# Fitting a minibinder to a single-stranded DNA-binding protein

A lone arginine stands on a β-strand of the target, in a site whose other charged residues are all acidic. The target is a single-stranded DNA-binding protein from Nocardiaceae, and the binder is a helical miniprotein of 93 residues. All structures here are computer models, and every effect on binding is predicted from them rather than measured.

Target sequence: MAEAPDPDRENPAAYEVLSERDFALLVKDPDSAVGRKIVLFGVVTQFDAATGTRQFRADTGPIQLESAYAYNQNTAVEARDAALVADVVEDDVVKMYVEVGGSVSYDTQIGGRTTVPGVIVNMIEIVD

Starting binder: NRREEMREILASIMEDILKAGDSEEAFKKAIRKLRRLAEYNSRIGKFADKLEGYEEKNAKEKMEALRAFVRRFLRRDDDSDDFIDREIEKLDQ

Folding the sequences together gives this model.
């Protein structure tokens, strides 16, 4: 059984830029949007041993904002390939071409559990 | 249970800070709330002192930074001490 090819994975034109409203609807139910290719902007909020070698957290949004502090959607990000994010660190401002992966849950250091949209990065740029 | 209750109080105060507006009065109230948390982690008090002393920024800019700090603190799944130290260093730039 072979993995299906995806000719659009590395094609930026295949990625949808969402309005704020459409993004808000997507993040309410990410499981219903699995496989959608979208553009996200954001700031890397955690990328360390706790998140993994190619997994990080970012605060994201569908449009580029002037202040990194303005991004407010906690998002779990996994790179398709670790090489894509080898130079990415916490606090980097990024533009990402992502595939929606559904919901991701993790335990926080303050003793709670949080569930956030999860995405798979196929292309990424540091924009600052 | 005692540790759990302390975490709930900390989280409650931080959630209140996230709801604050952008006025100078809102910033002053938020800083007072944040300083109460220094009893639980003195680094939080240091962050509050640094941010309040950052007079080159207006209240809106300081509130944006404060809310970003609080969001990141609440969302991390690692030890918070190193995180808070790094956030303090950013203010020293």
């Amino acid at each position: 059984m072979a993995e299906a090819p995806d000719p659009d994975r590395e094609n930026p034109a295949a990625y949808e830029v969402l309005s704020e409203r459409d993004f808000a609807l997507l993040v309410k139910d990410p499981d219903s949007a699995v496989g959608r290719k979208i553009v996200l902007f954001g700031v890397v909020t955690q990328f360390d041993a706790a998140t993994g070698t190619r997994q990080f957290r970012a605060d994201t949004g569908p449009i580029q904002l002037e202040s990194a502090y303005a991004y407010n959607q906690n998002t779990a990000v996994e790179a398709r390939d670790a090489a894509l994010v080898a130079d990415v660190v916490e606090d980097d401002v990024v533009k990402m071409y992502v595939e929606v992966g559904g919901s991701v849950s993790y335990d926080t250091q303050i003793g709670g559990r949080t569930t956030v949209p999860g995405v798979i990065v196929n292309m990424i740029e540091i924009v600052d | 249970n005692r540790r759990e209750e302390m975490r709930e109080i900390l989280a409650s105060i931080m959630e209140d800070i996230l709801k604050a507006g952008d006025s100078e009065e809102a910033f002053k109230k938020a800083i007072r709330k944040l300083r109460r948390l220094a009893e639980y982690n003195s680094r939080i008090g240091k962050f509050a002192d640094k941010l309040e002393g950052y007079e080159e920024k207006n209240a809106k800019e300081k509130m944006e930074a404060l809310r970003a700090f609080v969001r990141r603190f609440l969302r991390r799944d690692d030890d918070s001490d190193d995180f808070i130290d790094r956030e303090i260093e950013k203010l020293d730039q």

At the start, the binder meets the target through helix 4, the following loop and helix 5, with a touch from helix 1. Each round makes substitutions in the parent sequence, the best binder so far. Target residues are always labelled as such; all others are the binder's.

## The end of helix 4 and its surroundings

Round 1 pairs L74S with D77T. Leu74, in helix 4, rests against target Ile110. Asp77, in the loop, hydrogen-bonds to target Gln46, forms a salt bridge with target Arg57 and leans on target Tyr106. The pair is predicted to benefit binding relative to the start, and the variant becomes the parent sequence. Ser74 only grazes the target, while Thr77 hydrogen-bonds to target Arg57 and, through its backbone, to target Gln46. These lighter contacts do not explain the gain.

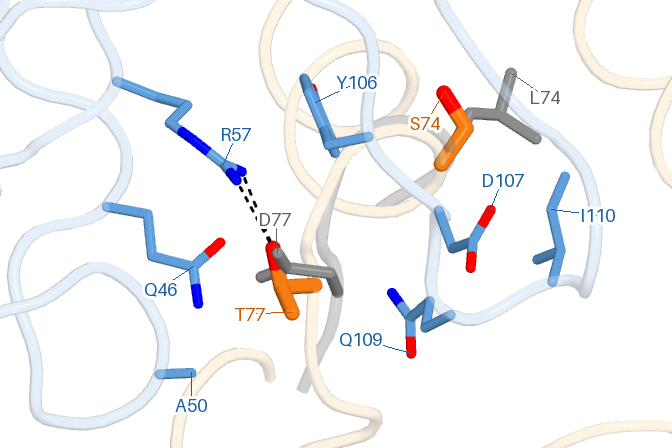
D77T and L74S, with old side chains in gray, new ones in orange and target residues, including Gln46, Arg57 and Ile110, in blue. Each close-up shows one of several predicted models, with close polar atoms joined by dashes; the text goes by what most predictions agree on, which may be fewer bonds.

Round 2 tries E4R and T77P. Glu4, in helix 1, has no lasting contact, and Thr77 bonds to target Gln46 and Arg57. In this variant, the predicted interaction is greatly weakened. No reliable bound arrangement emerges. Proline lacks threonine's hydroxyl and backbone NH, which may matter in this version of the loop, but its effect cannot be separated from that of E4R.

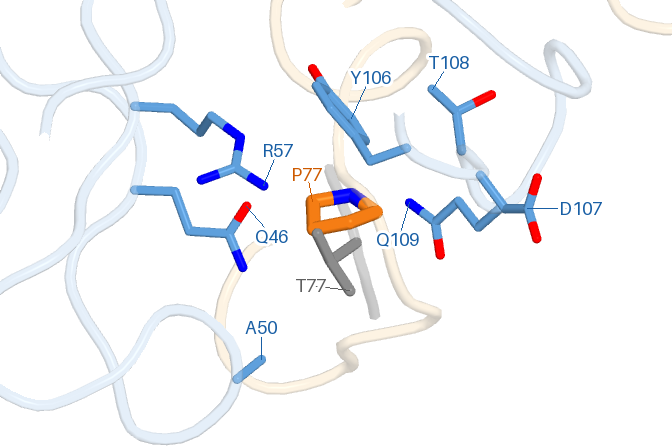
T77P beside target Gln46, Arg57 and Tyr106.

Round 3 combines F73Y, T77E and E87W. Phe73 lies against target Gln109 and bonds to it through the backbone, Thr77 engages target Gln46 and Arg57, and Glu87 of helix 5 sits near the like charge of target Asp91. The variant is expected to bind about as strongly as the parent sequence, which stays. Tyr73 behaves like phenylalanine, Glu77 forms a salt bridge with target Arg57, and Trp87 meets target Tyr69. These plausible contacts bring no net gain.

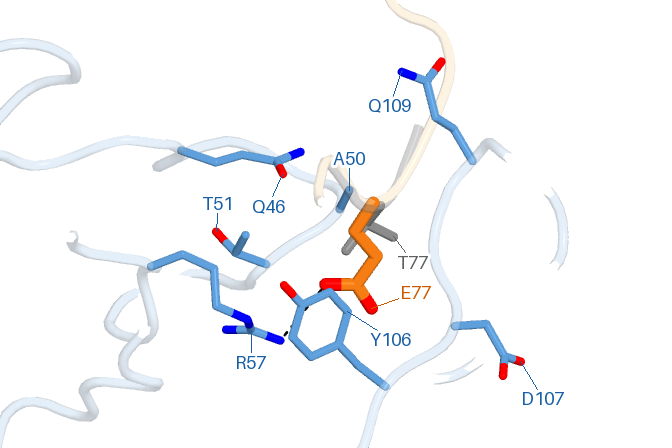
T77E among target Gln46, Arg57, Tyr106 and Gln109.

Round 4 makes R75K and F83K. Arg75, in helix 4, touches target Asn74 and has a backbone hydrogen bond to target Tyr106; Phe83, in helix 5, brushes target Glu90. According to the prediction, the variant binds worse than the parent sequence. Lys75 keeps those contacts and adds a salt bridge to target Asp59, while Lys83 has no stable partner. The cost may lie elsewhere, since Arg72 and Arg86 lose their bridges to target Asp91 and Glu90, respectively.

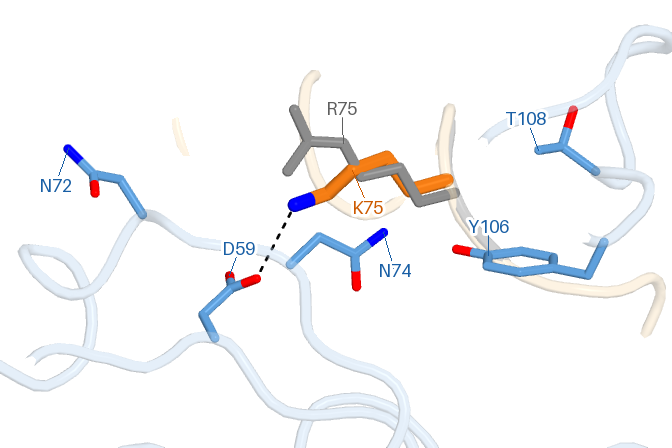
R75K near target Asp59, Asn74 and Tyr106.

Round 5 places A65Y and R72H in helix 4. Ala65 sits on target Tyr69, and Arg72 lies against target Thr45 while pairing with target Asp91. The variant's modelled binding falls far short of the parent sequence's. Tyr65 still meets target Tyr69, and His72 trades the salt bridge for a hydrogen bond to target Asp59. Phe73 and Arg86 also lose polar contacts, so added bulk or lost charge may be shifting the binder.

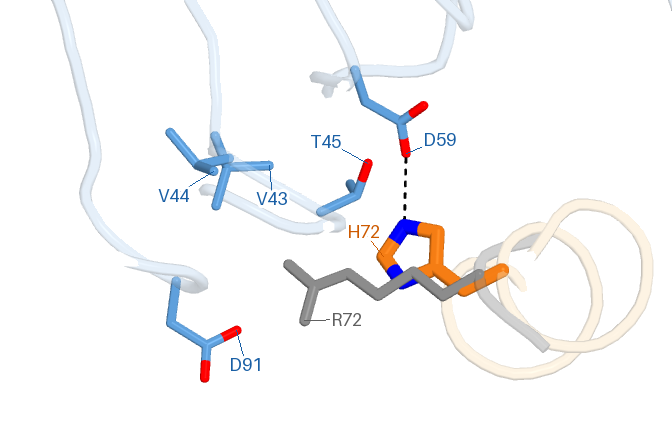
R72H with target Thr45, Asp59 and Asp91.

Round 6 tests F73H and K90I. Phe73 contacts target Gln109, and Lys90, in helix 5, forms a salt bridge with target Asp91. Flagging this pair: predicted to be much looser than the parent sequence. The model cannot place the variant with confidence. Losing either a hydrophobic ring or a positive charge facing an acidic patch could be responsible.

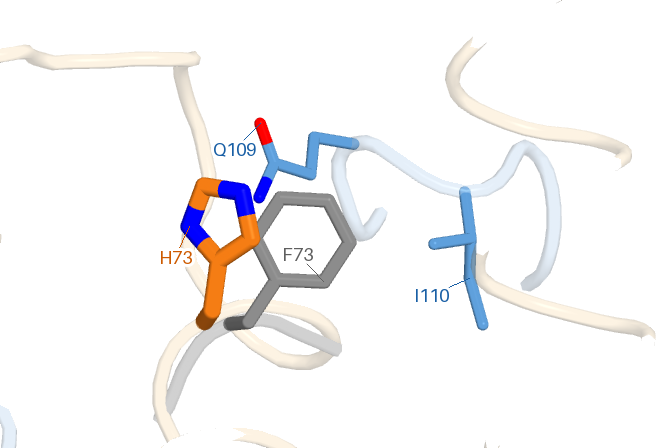
F73H next to target Gln109 and Ile110.

Round 7 brings T77L, E87R and K90R. Thr77 bonds to target Gln46 and Arg57, while Glu87 and Lys90 both face target Asp91. The set is computed to be highly detrimental relative to the parent sequence. Arginines near an aspartate look reasonable on paper, but there is no dependable complex to show which substitution does the damage.

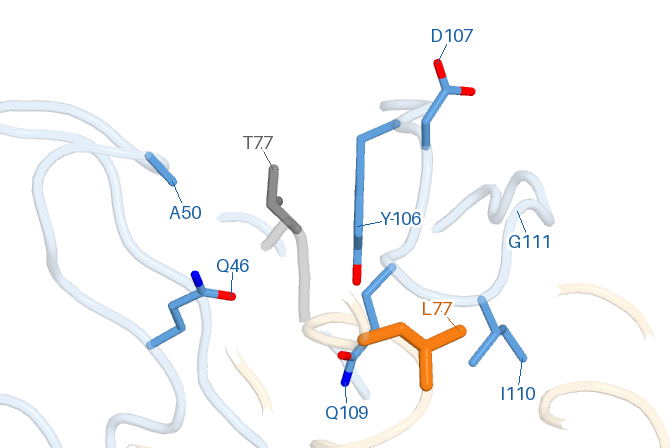
T77L, overlaid on the earlier design's pose, near target Gln46, Tyr106 and Gln109.

Round 8 changes adjacent residues with R75E, R76E and T77P. Arg75 contacts target Asn74 and Tyr106. Arg76 bridges to target Asp48 and Glu90, touches target Thr45 and Gln46, and pairs backbones with target Gln109. Thr77 bonds to target Gln46 and Arg57. In this variant, the predicted interaction is greatly strengthened, and all three substitutions enter the parent sequence.

Glu75 now hydrogen-bonds to target Asn74. Glu76 forms a salt bridge with target Arg57 and keeps its backbone link to target Gln109. Pro77 nestles against target Arg57 and Tyr106. Nearby, Asp78 pairs backbones with target Asp107, and Arg72 switches from target Asp91 to Asp59. The loop seems to have reseated around the target's arginine. The same proline was part of the losing variant in round 2, so its value probably depends on the accompanying substitutions.

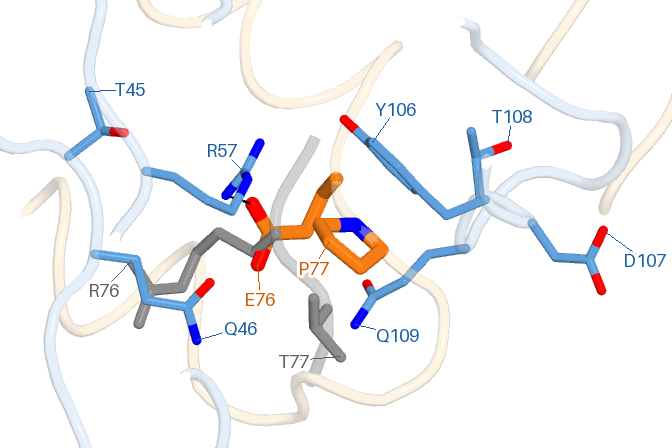
R76E and T77P with target Arg57, Tyr106, Asp107 and Gln109.

## The loop and its flanking helices

Round 9 introduces I17L in helix 1 and D79L in the loop. Neither original residue has a persistent target contact. The variant is expected to bind more strongly and becomes the parent sequence. Leu17 stays out of contact, and Leu79 skims target Gln46, Ala50, Thr51 and Gln109. Asp78 leaves the like charge of target Asp107 to rest on target Gln109, and Glu75 reaches target Thr114. A less acidic loop may settle better, though I17L could also contribute through the fold.

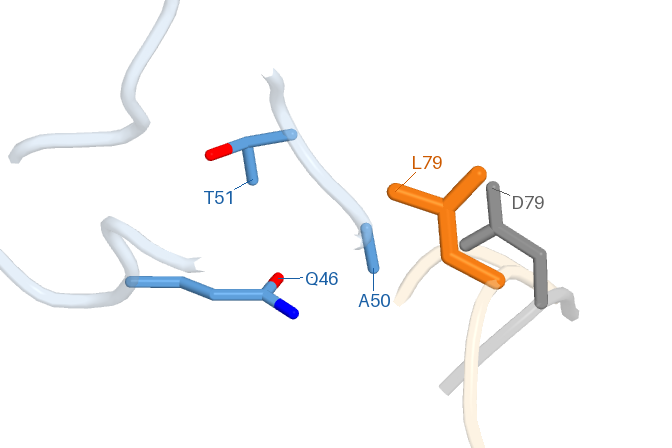
D79L beside target Gln46, Ala50 and Thr51.

Round 10 pairs R71Q with S80E. Arg71, in helix 4, forms a salt bridge with target Asp59, bonds to the backbone of target Tyr71 and lies against target Asn72. The backbone of Ser80 bonds to target Gln109. According to the prediction, the variant binds far worse than the parent sequence. Its placement is uncertain. Glutamine cannot supply the salt bridge, and Glu80 adds charge to an already acidic loop; either might be costly.

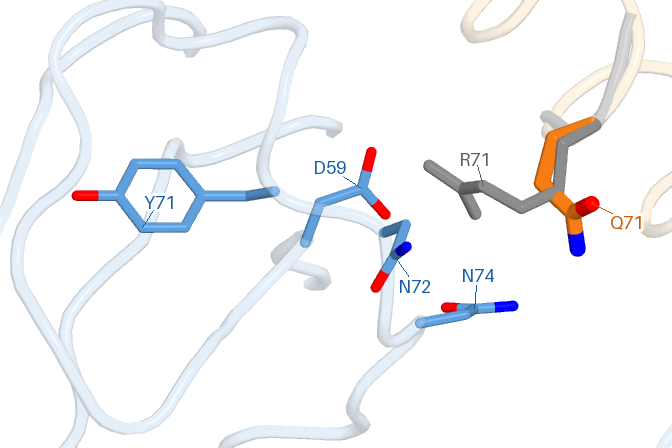
R71Q, superposed on the earlier design's pose, with target Asp59, Tyr71 and Asn72.

Round 11 tries S80N and R86K. Ser80 has its backbone bond to target Gln109. Arg86, in helix 5, pairs with target Glu90, touches target Gln46 and bonds to the backbone of target Thr45. The variant underperforms the parent sequence in predicted binding. Asn80 keeps the backbone bond and touches target Gln46. Lys86 bridges to target Asp48 and Glu90 but lets go of target Thr45 and Gln46, which suggests that charge alone may not replace arginine's broad hydrogen-bonding group.

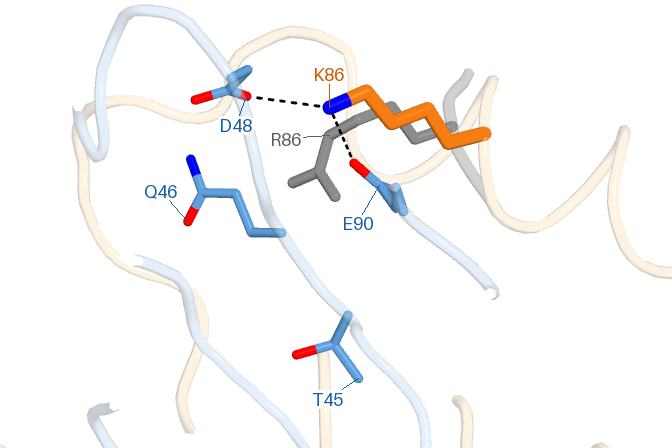
R86K among target Thr45, Gln46, Asp48 and Glu90.

Round 12 makes D78Q and R86E. Asp78 pairs backbones with target Asp107 and touches target Gln109, while Arg86 engages target Thr45, Gln46 and Glu90. Flagging this pair: computed to be far looser than the parent sequence. No trustworthy binding geometry results. Repulsion between Glu86 and target Glu90 is a reasonable guess, although D78Q may share the blame.

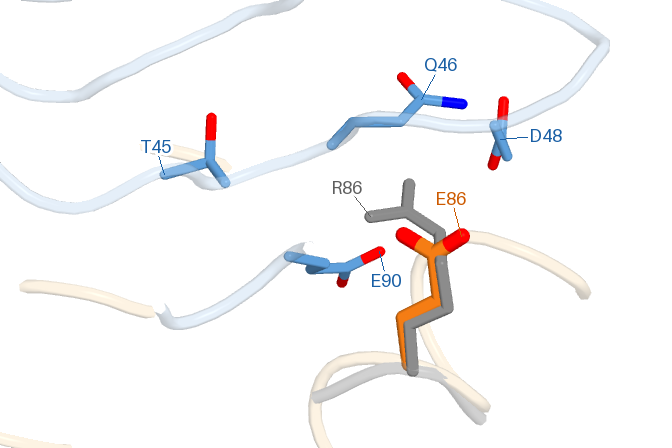
R86E, laid onto the earlier design's pose, near target Thr45, Asp48 and Glu90.

Round 13 tests D78A and Q93M. Asp78 contacts target Asp107 and Gln109, and the terminal Gln93 just reaches target Asp91. Relative to the parent sequence, the pair is predicted to be detrimental. Ala78 retains the backbone pairing and lies against target Asp107 and Thr108, and Met93 settles on target Asp91. However, Pro77 loses its backbone bond to target Gln109 and Arg7 leaves target Gly111, perhaps outweighing the added packing.

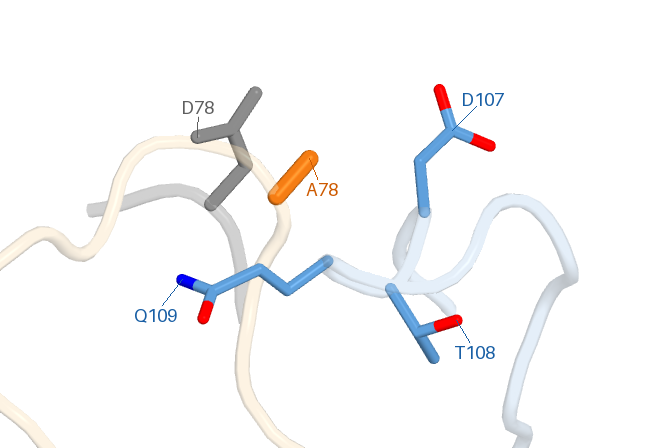
D78A alongside target Asp107, Thr108 and Gln109.

## Helix 1, helix 4 and the start of the loop

Round 14 combines R3E, E75D and D81N. Arg3, in helix 1, lies over target Ile110 and Gly111; Glu75 contacts target Asn74, Tyr106 and Thr114; and Asp81 grazes target Gln109. In this variant, the modelled interaction is severely weakened. The binder finds no convincing position. Aspartate may be too short to reproduce the Glu75 contacts, but the charge reversal in helix 1 is also a candidate.

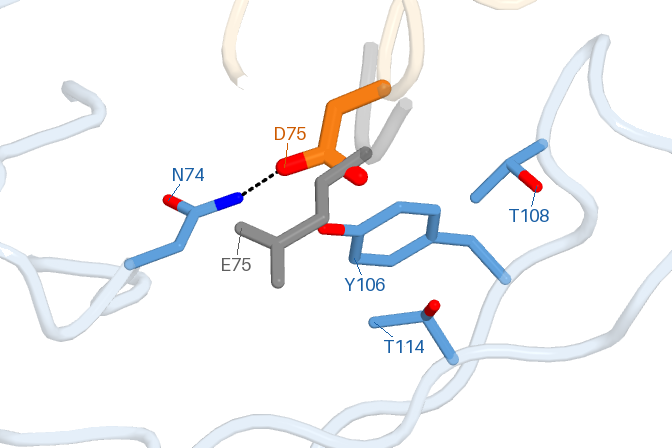
E75D with target Asn74, Tyr106 and Thr114.

Round 15 brings E64Y and P77M. Glu64, in helix 4, hydrogen-bonds to target Ser67, and Pro77 sits against target Arg57 and Tyr106. The variant is expected to bind much less strongly than the parent sequence. Its contacts cannot be read reliably. The reseated loop may rely on proline's rigidity, or tyrosine may fit poorly at position 64.

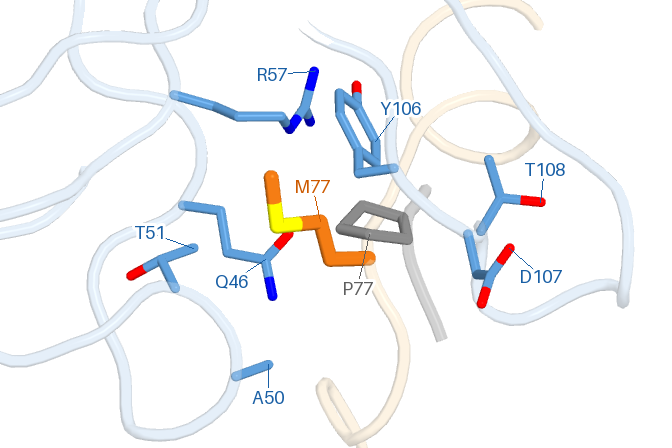
P77M near target Gln46, Arg57 and Tyr106.

Round 16 tries E64L and R71E. Glu64 bonds to target Ser67, and Arg71 engages target Asp59, Tyr71 and Asn72. According to the prediction, the variant binds far worse than the parent sequence. Again the complex is poorly defined. Glu71 would face target Asp59 with a like charge, and round 10 also fits a need for arginine here. Yet both variants lacking Glu64 fare badly too, so the cause remains open.

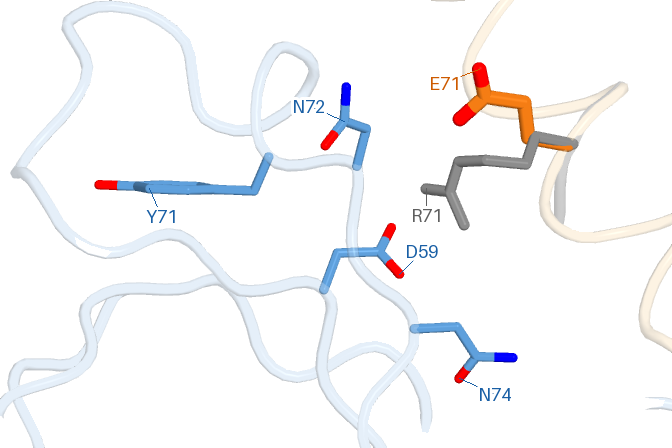
R71E, overlaid on the earlier design's pose, beside target Asp59, Tyr71 and Asn72.

Round 17 pairs R7I with E76N. Arg7, in helix 1, covers target Ile110 and Gly111 and bonds to the backbone there. Glu76 pairs with target Arg57 and contacts target Gln109. The variant's computed binding lags far behind that of the parent sequence. Ile7 scarcely reaches target Ile110, and Arg3 loses that contact. Asn76 hydrogen-bonds to target Arg57 and Gln109 but offers no charge. Both a loosened helix 1 and the missing salt bridge may contribute.

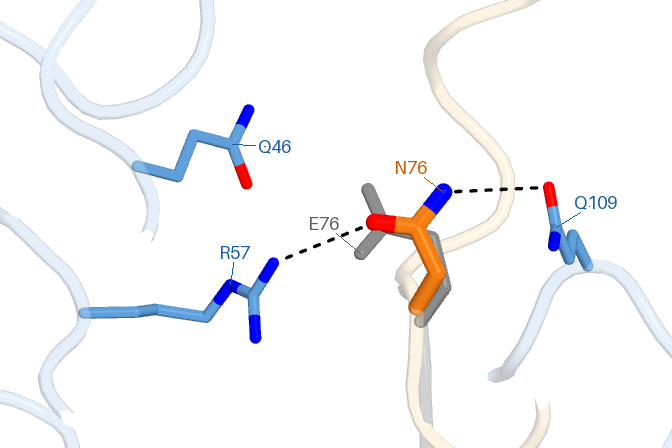
E76N with target Gln46, Arg57 and Gln109.

Round 18 makes E75N and E76Q. Glu75 hydrogen-bonds to target Asn74, and Glu76 forms the salt bridge with target Arg57. Flagging this pair: predicted to be much looser than the parent sequence. Both amides keep their backbone bonds, to target Tyr106 and Gln109, but those side-chain bonds disappear, as does the pairing of Asp78 with target Asp107. Taken with round 17, this suggests that negative charge here helps seat the loop.

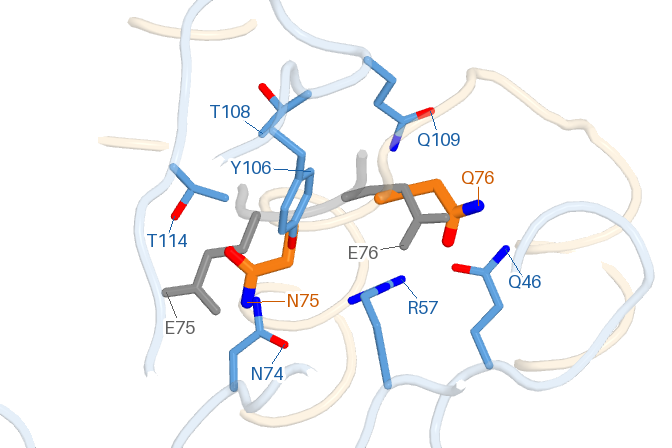
E75N and E76Q among target Arg57, Asn74, Tyr106 and Gln109.

## The whole interface

The best design is the parent sequence from round 9, which differs from the start by I17L, L74S, R75E, R76E, D77P and D79L. It is predicted to bind far better than the starting binder, with a confidently modelled interface.

Final binder: NRREEMREILASIMEDLLKAGDSEEAFKKAIRKLRRLAEYNSRIGKFADKLEGYEEKNAKEKMEALRAFVRRFSEEPDLSDDFIDREIEKLDQ

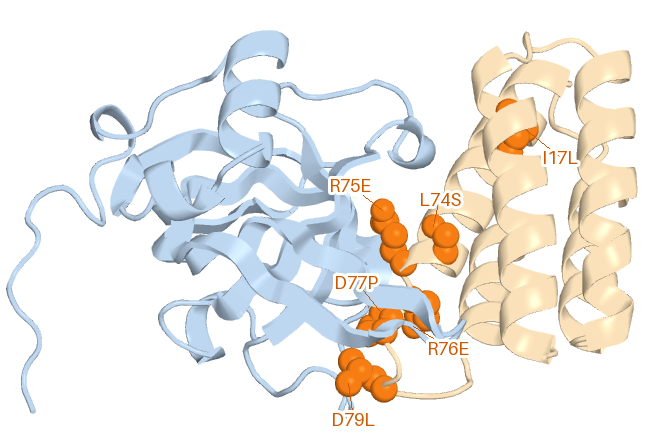
The final complex, with the target in pale blue, the binder in pale orange and side chains that differ from the start as orange spheres.

The predictions favor a binder loop fitted around target Arg57 and hydrogen-bonded through its backbone to target Tyr106, Asp107 and Gln109. The preferred combination is glutamate at 75 for target Asn74, glutamate at 76 for target Arg57, and proline at 77 against target Arg57 and Tyr106, followed by Asp78, Leu79 and Ser80.

Around that loop, they favor long, positive side chains: Arg71 and Arg72 toward target Asp59, Arg86 and Lys90 toward target Glu90, and Arg3 and Arg7 over target Ile110 and Gly111. Ala65 and Ala68 give target Tyr69 a flat surface, Phe73 lies on target Ile110, and Glu64 bonds to target Ser67.

They disfavor neutralizing or shortening the loop glutamates, replacing the proline beside them, and removing or reversing the surrounding positive charges. Even the variants that swap arginine for lysine lose ground, despite forming new salt bridges. Because every round changes several residues, these preferences are better supported as combinations than as rules for single positions.